# Side-chain replacements in a minibinder against a peroxiredoxin

The target was a thioredoxin-dependent peroxiredoxin from Pseudomonadota.

Target sequence: MTTLKEKLEAFREDFETNKAPAEALKVMHGATQALRDSGIMEKTIKLGDKMPEFALTNQDGDTVSLSEKLAKGPLVVSFFRGVWCPYCNIELEHLGAAADEIRAAGGDLVVISPQTQQFAQKSHKDRALTCDVLVDAGNAYANELGTVFRLPEDLEKLYAGFGIDMPMYNGDDSWTLPMPLRAVIDTDGVVRYLDINPDYTVRPEVTDTVAVLKSLTATKV

Starting binder sequence: MSPEAQSLKDQLEAQYAAFVAEDDEKYDPKLLKELKQEVAVSDLSKEEEAFFHDFLVFFGFLILKRR

Backbone model:
Amino acid sequence: MTTLKEKLEAFREDFETNKAPAEALKVMHGATQALRDSGIMEKTIKLGDKMPEFALTNQDGDTVSLSEKLAKGPLVVSFFRGVWCPYCNIELEHLGAAADEIRAAGGDLVVISPQTQQFAQKSHKDRALTCDVLVDAGNAYANELGTVFRLPEDLEKLYAGFGIDMPMYNGDDSWTLPMPLRAVIDTDGVVRYLDINPDYTVRPEVTDTVAVLKSLTATKV
Amino acid sequence: MSPEAQSLKDQLEAQYAAFVAEDDEKYDPKLLKELKQEVAVSDLSKEEEAFFHDFLVFFGFLILKRR
Repeated sequence: MTTLKEKLEAFREDFETNKAPAEALKVMHGATQALRDSGIMEKTIKLGDKMPEFALTNQDGDTVSLSEKLAKGPLVVSFFRGVWCPYCNIELEHLGAAADEIRAAGGDLVVISPQTQQFAQKSHKDRALTCDVLVDAGNAYANELGTVFRLPEDLEKLYAGFGIDMPMYNGDDSWTLPMPLRAVIDTDGVVRYLDINPDYTVRPEVTDTVAVLKSLTATKV
Repeated sequence: MSPEAQSLKDQLEAQYAAFVAEDDEKYDPKLLKELKQEVAVSDLSKEEEAFFHDFLVFFGFLILKRR
């Protein structure tokens, strides 16, 4: 299987070279740079922090809580933006391919987005996922982690023009999204691996995430 | 392409052609919005997803550039 980085870079290269006009790229790159410069990364949850509790509805309407998952083993958590995001969909394919390995190692995987249940179901179905796809309504949980940003007005207009109707996908008109986040949470609730990136086109390798999870379960014999 | 995806493609291409031609009788922004929403909820293959993504990015930019 091609690495996640290779797939994301190939998609980005093709999009930026062959499909996106220069004016659109300026808006997209400008928005990412503004997010980097905003100071948001100083405000996020940090490696070694206690992960805040959650109790979120999955794609089927069932409540899933952090404490219930951690009672069974360490947890991989990945935040994504939505079914409309090609980079997220590439990442979800790689995470989904690792789900059995994660569970065999004694852990579990959840993926979280601000989408309504309808679109969480669509993400789950479209990517053939076997893990819980959790609904973070209004970005309430992501906001506790310090990862939520509002799209600048020029990016909002560009996304709406592309047919990314954020209010439809998320069920509110805030135009807020979480930054991508990948974490491994140990059974004591402590964050042992953390990757947060203001650049939505970059995601950490799933193999690195799995290696950390395995190291946690191996030391608990 | 599924019959449902083909119908969406044909309707979107008709809106694109009408927009480019500045045909105000045929170009219908409300219908275009409804078609985009229908694409969003449709069961699409990976190839169909790529087509609609590329089409809507290109068409969306043309709309924004004219304003």

Every structure and binding outcome here was computed, not measured.

## Lys33→Leu and Gln37→Ala

The first candidate changed two residues in the binder's second helix. Lys33 only grazed target Asp165, while Gln37 hydrogen-bonded to that aspartate and rested against target Met168.

In the model, the pair appeared to leave the binder far worse at binding, with no reliable placement on the target. Alanine cannot make glutamine's side-chain hydrogen bond, a plausible cause, although Leu33 may have contributed.

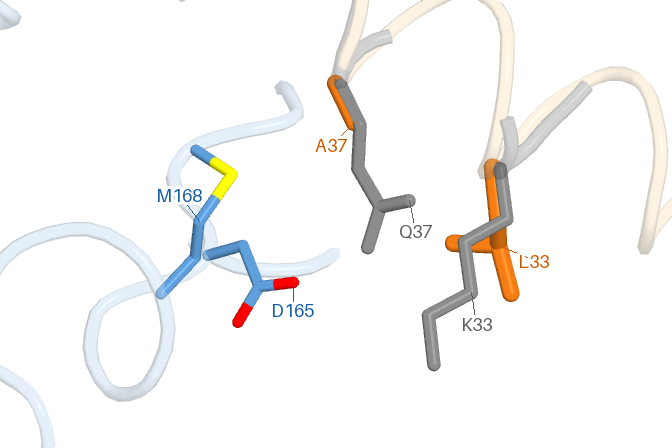
Gln37→Ala and Lys33→Leu overlaid on the earlier pose near target Asp165 and Met168, with old side chains gray, new ones orange and target residues blue. Dashes in these pictures mark polar contacts in a single prediction; a bond that most other predictions lack is treated as absent in the text.

## Asp43→Trp and Asp54→Trp

Binder Asp43, in the loop between the second and third helices, formed a salt bridge with target Lys125, close to the like-charged target Asp126. Binder Asp54, in the third helix, paired with target Lys19.

In simulations, this candidate was predicted to bind far less favorably than the best design so far, and its pose was uncertain. Trading two salt bridges for bulky, neutral rings probably cost it its hold on the lysines.

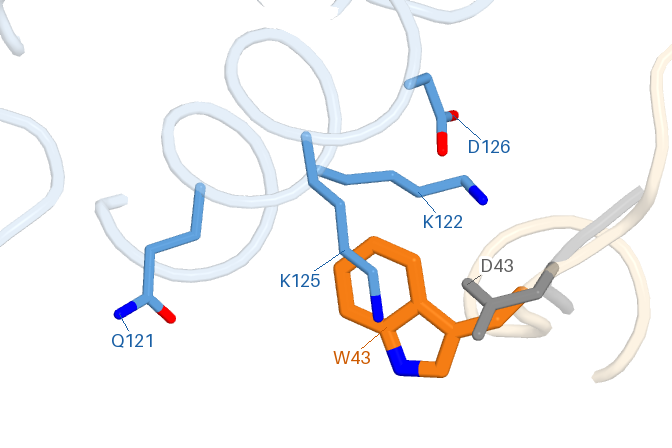
Asp43→Trp beside target Gln121, Lys122, Lys125 and Asp126.

## Ala40→Trp and Leu64→Ile

Ala40, in the binder's second helix, nestled against target Met168 and Tyr169. Leu64, in its third, touched target Leu158.

According to the prediction, these replacements made the binder much worse at holding the target. No dependable complex emerged. Tryptophan may have been too large for alanine's space, though its effect could not be separated from that of isoleucine.

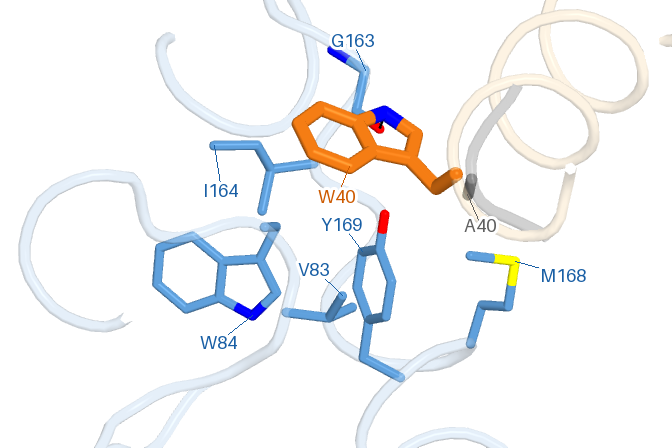
Ala40→Trp among target residues including Trp84, Met168 and Tyr169.

## Phe61→Arg and Leu64→Ala

Along the binder's third helix, Phe61 lay against target Pro21 and Glu23, one turn from Leu64 and its contact with target Leu158.

For predicted binding, the combination was strongly detrimental. Arginine might have paired with the glutamate, but there was no trustworthy pose to inspect. Either the long, charged side chain or the loss of leucine's packing could have been responsible.

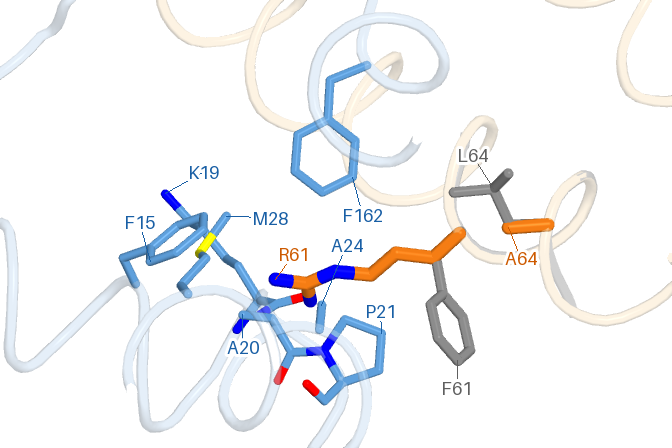
Phe61→Arg and Leu64→Ala overlaid on the earlier pose near target Lys19, Pro21, Ala24 and Phe162.

## Ser42→Glu

Ser42, in the binder's loop, hydrogen-bonded to target Lys122 through its backbone.

With glutamate in its place, the computed outcome was a decline in binding, and the binder's position became uncertain. A negative charge near lysine looks attractive, and a backbone bond needs no particular side chain, so the contacts did not explain the loss.

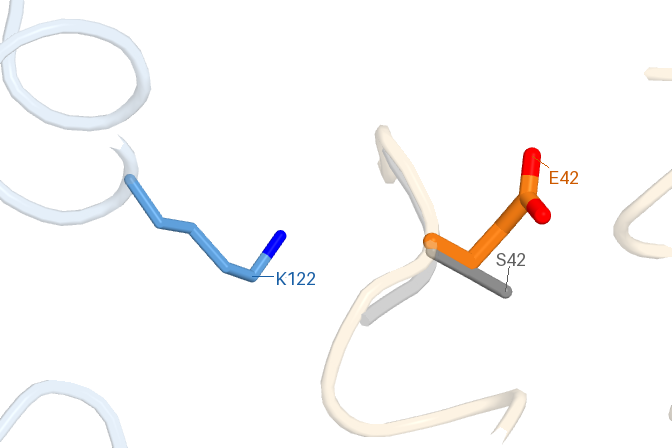
Ser42→Glu next to target Lys122.

## Ala40→Asp and Val57→Phe

Both binder residues met largely nonpolar surfaces: Ala40 at target Met168 and Tyr169, and Val57, in the third helix, at target Phe15 and Phe162.

The model suggested that this candidate was far worse at binding, and it offered no convincing pose. Burying a charge at position 40 or crowding the target's rings from position 57 could each have been costly.

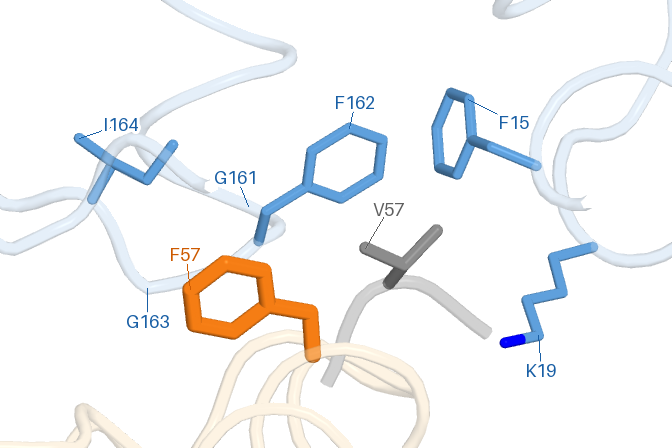
Val57→Phe overlaid on the earlier pose near target Phe15, Lys19 and Phe162.

## Ser42→Ala and Leu64→Tyr

Binder Ser42 made its backbone bond to target Lys122, and binder Leu64 leaned on target Leu158.

In the simulated complex, this candidate was predicted to bind more favorably than the starting binder, and it became the best design so far. Ala42 kept the backbone bond, while Tyr64 reached target Lys157 as well as Leu158. The ring's broader surface was a plausible source of the gain, but neither replacement was tested alone. Both were carried forward.

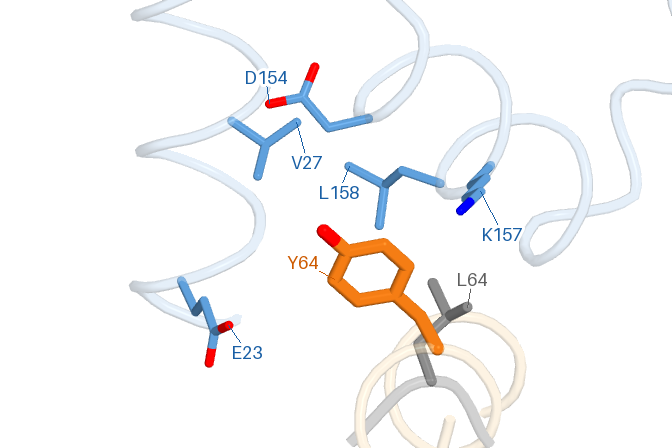
Leu64→Tyr with target Glu23, Val27, Asp154, Lys157 and Leu158.

## Val41→Gln

Val41, at the end of the binder's second helix, sat against target Phe119.

By the prediction, glutamine made the binder about equally good at holding the target, and valine stayed. Gln41 preserved the packing and added a hydrogen bond to target Gln118. However, binder Ala40 lost touch with target Met168, and binder His53 with target Pro86, so gains and losses may have cancelled.

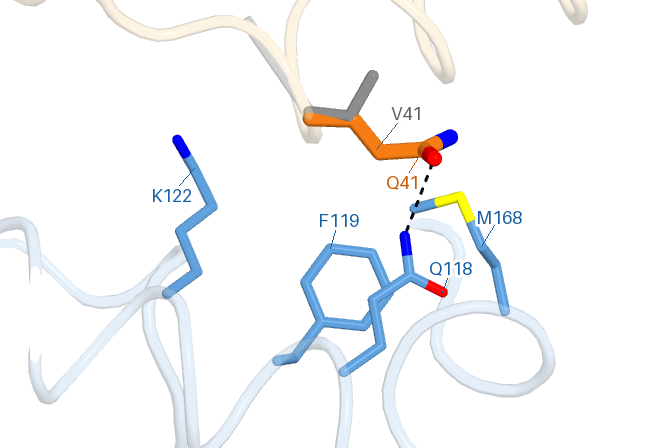
Val41→Gln with target Gln118, Phe119, Lys122 and Met168.

## Asp43→Phe

Binder Asp43 had mixed surroundings, attracted to target Lys125 but near the negative charge of target Asp126.

As far as modelled binding went, phenylalanine was detrimental. Its ring settled against the lysine but could form no salt bridge. That charge pair was apparently worth more than the new packing and any relief from repulsion.

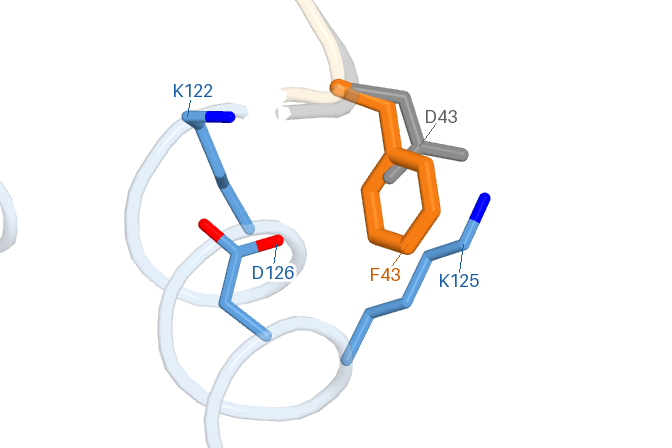
Asp43→Phe beside target Lys122, Lys125 and Asp126.

## Asp43→Leu

The next candidate exchanged the same partner of target Lys125 for leucine, which is nonpolar but closer to aspartate in shape.

The predicted outcome was a steep decline, with no well-defined pose. This again suggested that the negative charge mattered, although the contacts did not establish why leucine fared worse than phenylalanine.

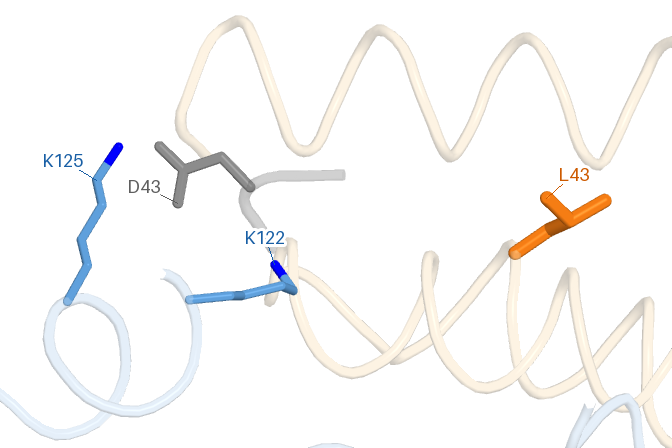
Asp43→Leu overlaid on the earlier pose near target Lys122 and Lys125.

## Ala40→Phe

Here binder Ala40, whose methyl group touched target Met168 and Tyr169, was changed on its own.

In the model, phenylalanine appeared to leave the binder much worse at binding, and the complex could not be placed reliably. Methionine and tyrosine are usually good neighbors for an aromatic ring, so lack of room was the likelier problem.

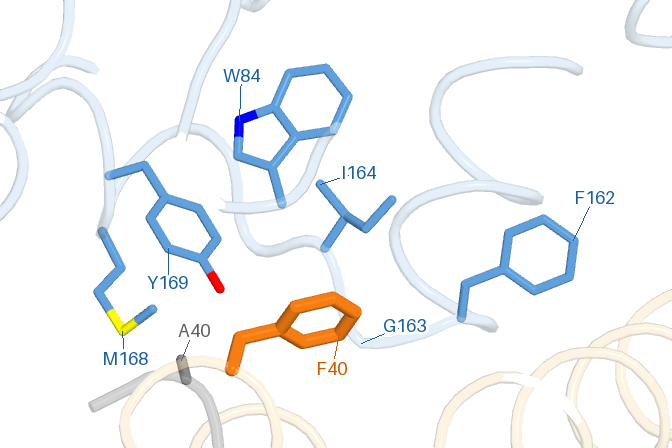
Ala40→Phe among target residues including Trp84, Ile164, Met168 and Tyr169.

## Val57→Leu and Phe61→Met

In the best design so far, binder Val57 contacted target Phe15 and Phe162, while binder Phe61 covered target Pro21, Glu23 and Ala24.

Simulations predicted that this candidate would bind less favorably. Both new residues kept the old partners, and Leu57 added target Lys19 and Ala20. Binder Arg67, however, came up against the like-charged target Lys157. That repulsion, or a poorer fit along the helix, may have outweighed the added packing.

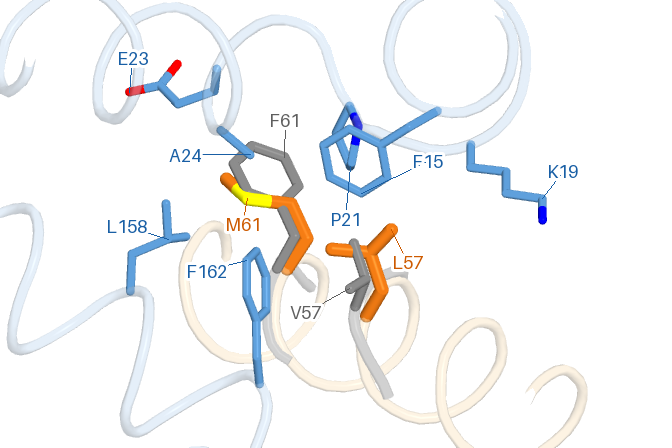
Phe61→Met and Val57→Leu near target Phe15, Lys19, Pro21, Glu23, Ala24 and Phe162.

## Ala40→Met

This candidate put a flexible, unbranched side chain where binder Ala40 met target Met168 and Tyr169.

According to the prediction, methionine made the binder far worse at holding the target, leaving no credible pose. Every larger residue tried here had now accompanied a large loss, twice with no other replacement. The simplest inference was that the helix lay too close to the target for much more than a methyl group.

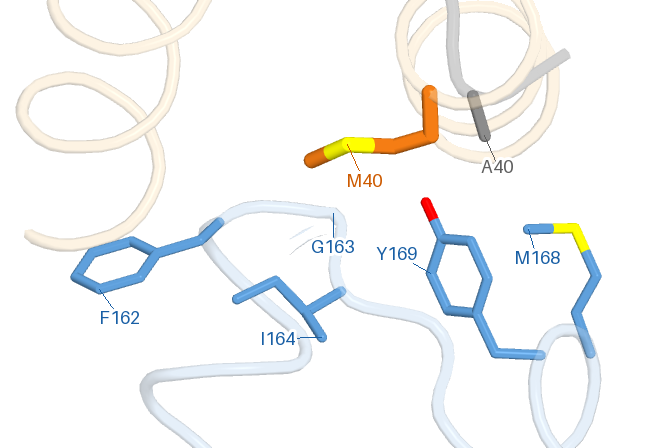
Ala40→Met near target Gly163, Ile164, Met168 and Tyr169.

## Glu49→Arg and Asp54→Asn

Both of these acids in the binder's third helix formed salt bridges, Glu49 with target Arg127 and Asp54 with target Lys19. The glutamate also lay near target Asp126.

For computed binding, the pair was severely detrimental, and the arrangement of the complex was unresolved. Reversing one charge and neutralizing the other presumably broke both bridges, and may have set arginine against arginine. Their separate costs remained unknown.

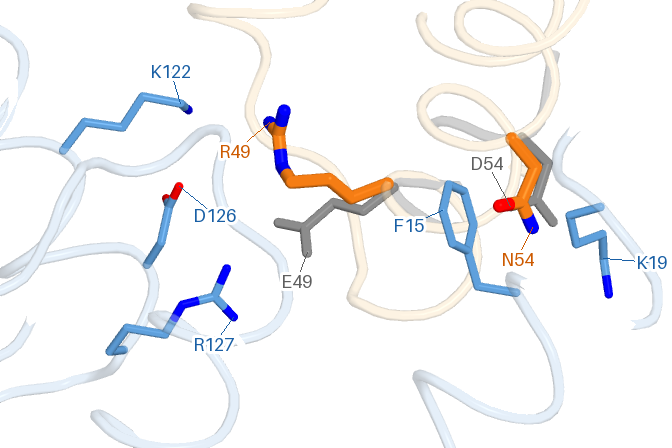
Glu49→Arg and Asp54→Asn near target Lys19, Asp126 and Arg127.

## Val41→Ala and Arg67→Lys

Binder Val41 rested on target Phe119, while Arg67, the binder's C-terminal residue, only brushed target Lys157.

With both replaced, the modelled outcome was a decline in binding. Ala41 scarcely reached target Gln118, Phe119 and Lys122, and Lys67 found no lasting partner. Binder His53 also lost target Pro86. Reduced packing at position 41 seemed a likely cause, though it was not isolated.

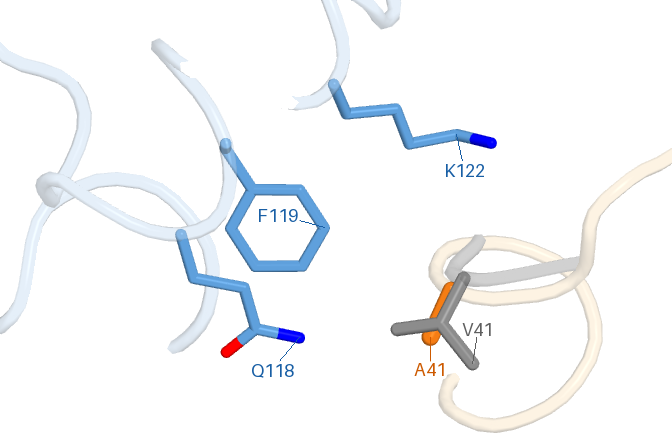
Val41→Ala with target Gln118, Phe119 and Lys122.

## Phe61→Ser

This replacement put a small, polar side chain where the ring of binder Phe61 had spanned target Pro21, Glu23 and Ala24.

In the model, serine appeared to leave the binder far better at binding, and the candidate became the best design so far. Ser61 itself touched only target Pro21, but its neighbors gained contacts: Leu56 with target Phe162, Val57 with target Ala20, and Tyr64 with target Glu23.

The ring had perhaps kept the helix from settling against the target. That reading also fitted the earlier candidates with long arginine or methionine side chains here, though each carried a second replacement.

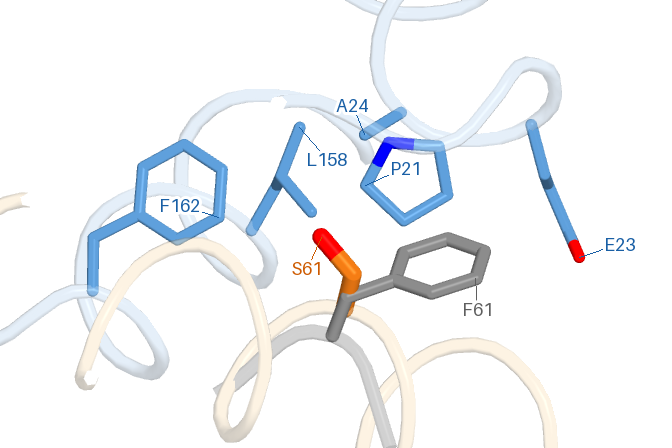
Phe61→Ser near target Pro21, Glu23 and Ala24.

## Lys36→Gln and Phe58→Lys

Lys36, in the binder's second helix, hydrogen-bonded to the backbone of target Gly161 and lay against target Gly163. Phe58, in its third, had no consistent contact with the target.

In simulations, this candidate was predicted to bind more favorably than the best design so far, and both replacements were kept. Gln36 made the same contacts as lysine, and Lys58 had no steady partner. Elsewhere, binder Lys65 lost its packing against target Glu23, and binder Arg67 no longer sat near target Lys157. Less repulsion may have helped, but contacts at the replaced positions did not explain the gain.

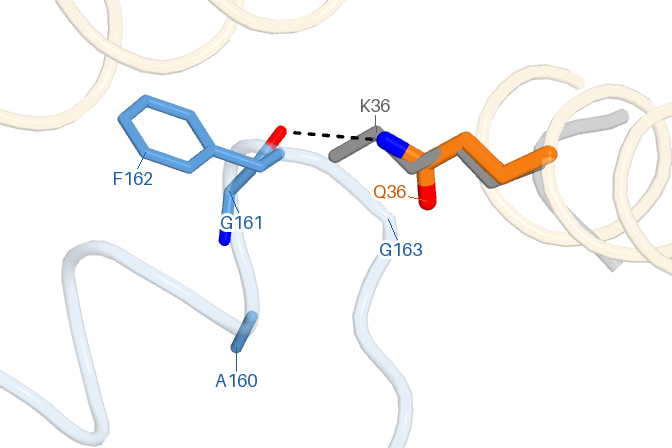
Lys36→Gln beside target Ala160, Gly161, Phe162 and Gly163.

## Leu56→Tyr and Arg67→Gln

By this point, Leu56 in the binder's third helix only skimmed target Gly161 and Phe162, and binder Arg67 formed a salt bridge with target Glu23.

As far as predicted binding went, the pair was detrimental, and it was not kept. Tyr56 packed against target Phe162, but Gln67 had no stable contact, and binder Gln36 lost its hydrogen bond to target Gly161. The lost polar interactions probably outweighed the new aromatic one.

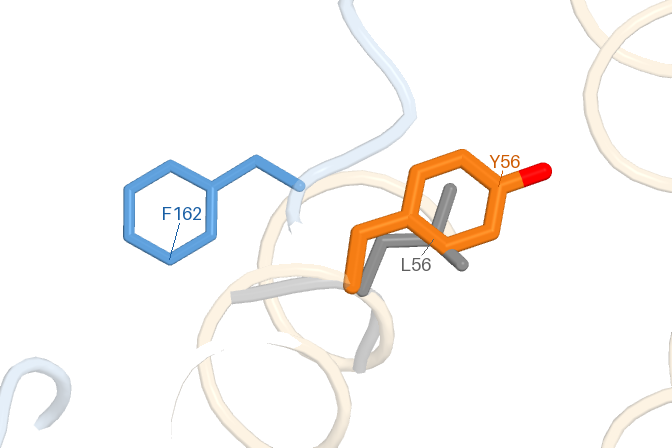
Leu56→Tyr next to target Phe162.

## The resulting design

The best design overall carried Lys36→Gln, Ser42→Ala, Phe58→Lys, Phe61→Ser and Leu64→Tyr. It was predicted to bind far better than the starting binder, with a confidently modelled interface.

Final binder sequence: MSPEAQSLKDQLEAQYAAFVAEDDEKYDPKLLKELQQEVAVADLSKEEEAFFHDFLVKFGSLIYKRR

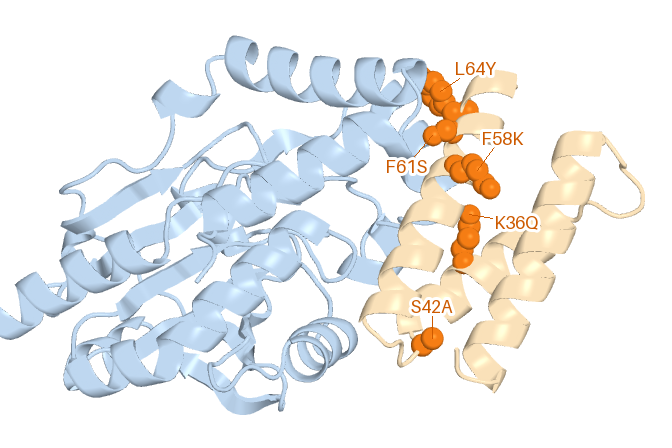
The whole final complex, with the target pale blue, the binder pale orange and side chains that differ from the start as orange spheres.

## What this target wants from a binder

On the binder's second helix, the predictions favored hydrogen-bond donors at positions 36 and 37, facing target Gly161 and Asp165. They favored alanine at 40, against target Met168 and Tyr169, and enough length at 41 to reach target Phe119, which valine and glutamine both supplied.

In the loop and early third helix, the favored design matched the target's charges. Binder Asp43, Glu49 and Asp54 paired with target Lys125, Arg127 and Lys19, respectively, though only Asp43 was tested alone. Binder Lys46 paired with target Glu93, and binder His53 touched target Phe15 and Pro86, but neither was varied. Alanine sufficed at 42, where the backbone made the contact.

Farther along, the predictions favored valine at 57 against target Phe15 and Phe162, and a small serine at 61 beside target Pro21. The best design also spread Tyr64 across target Glu23, Val27, Asp154, Lys157 and Leu158, and paired its Arg67 with target Glu23.

The clearest things to avoid, by these predictions, were bulk at binder position 40, glutamate at 42, a nonpolar residue at 43 and phenylalanine's large ring at 61.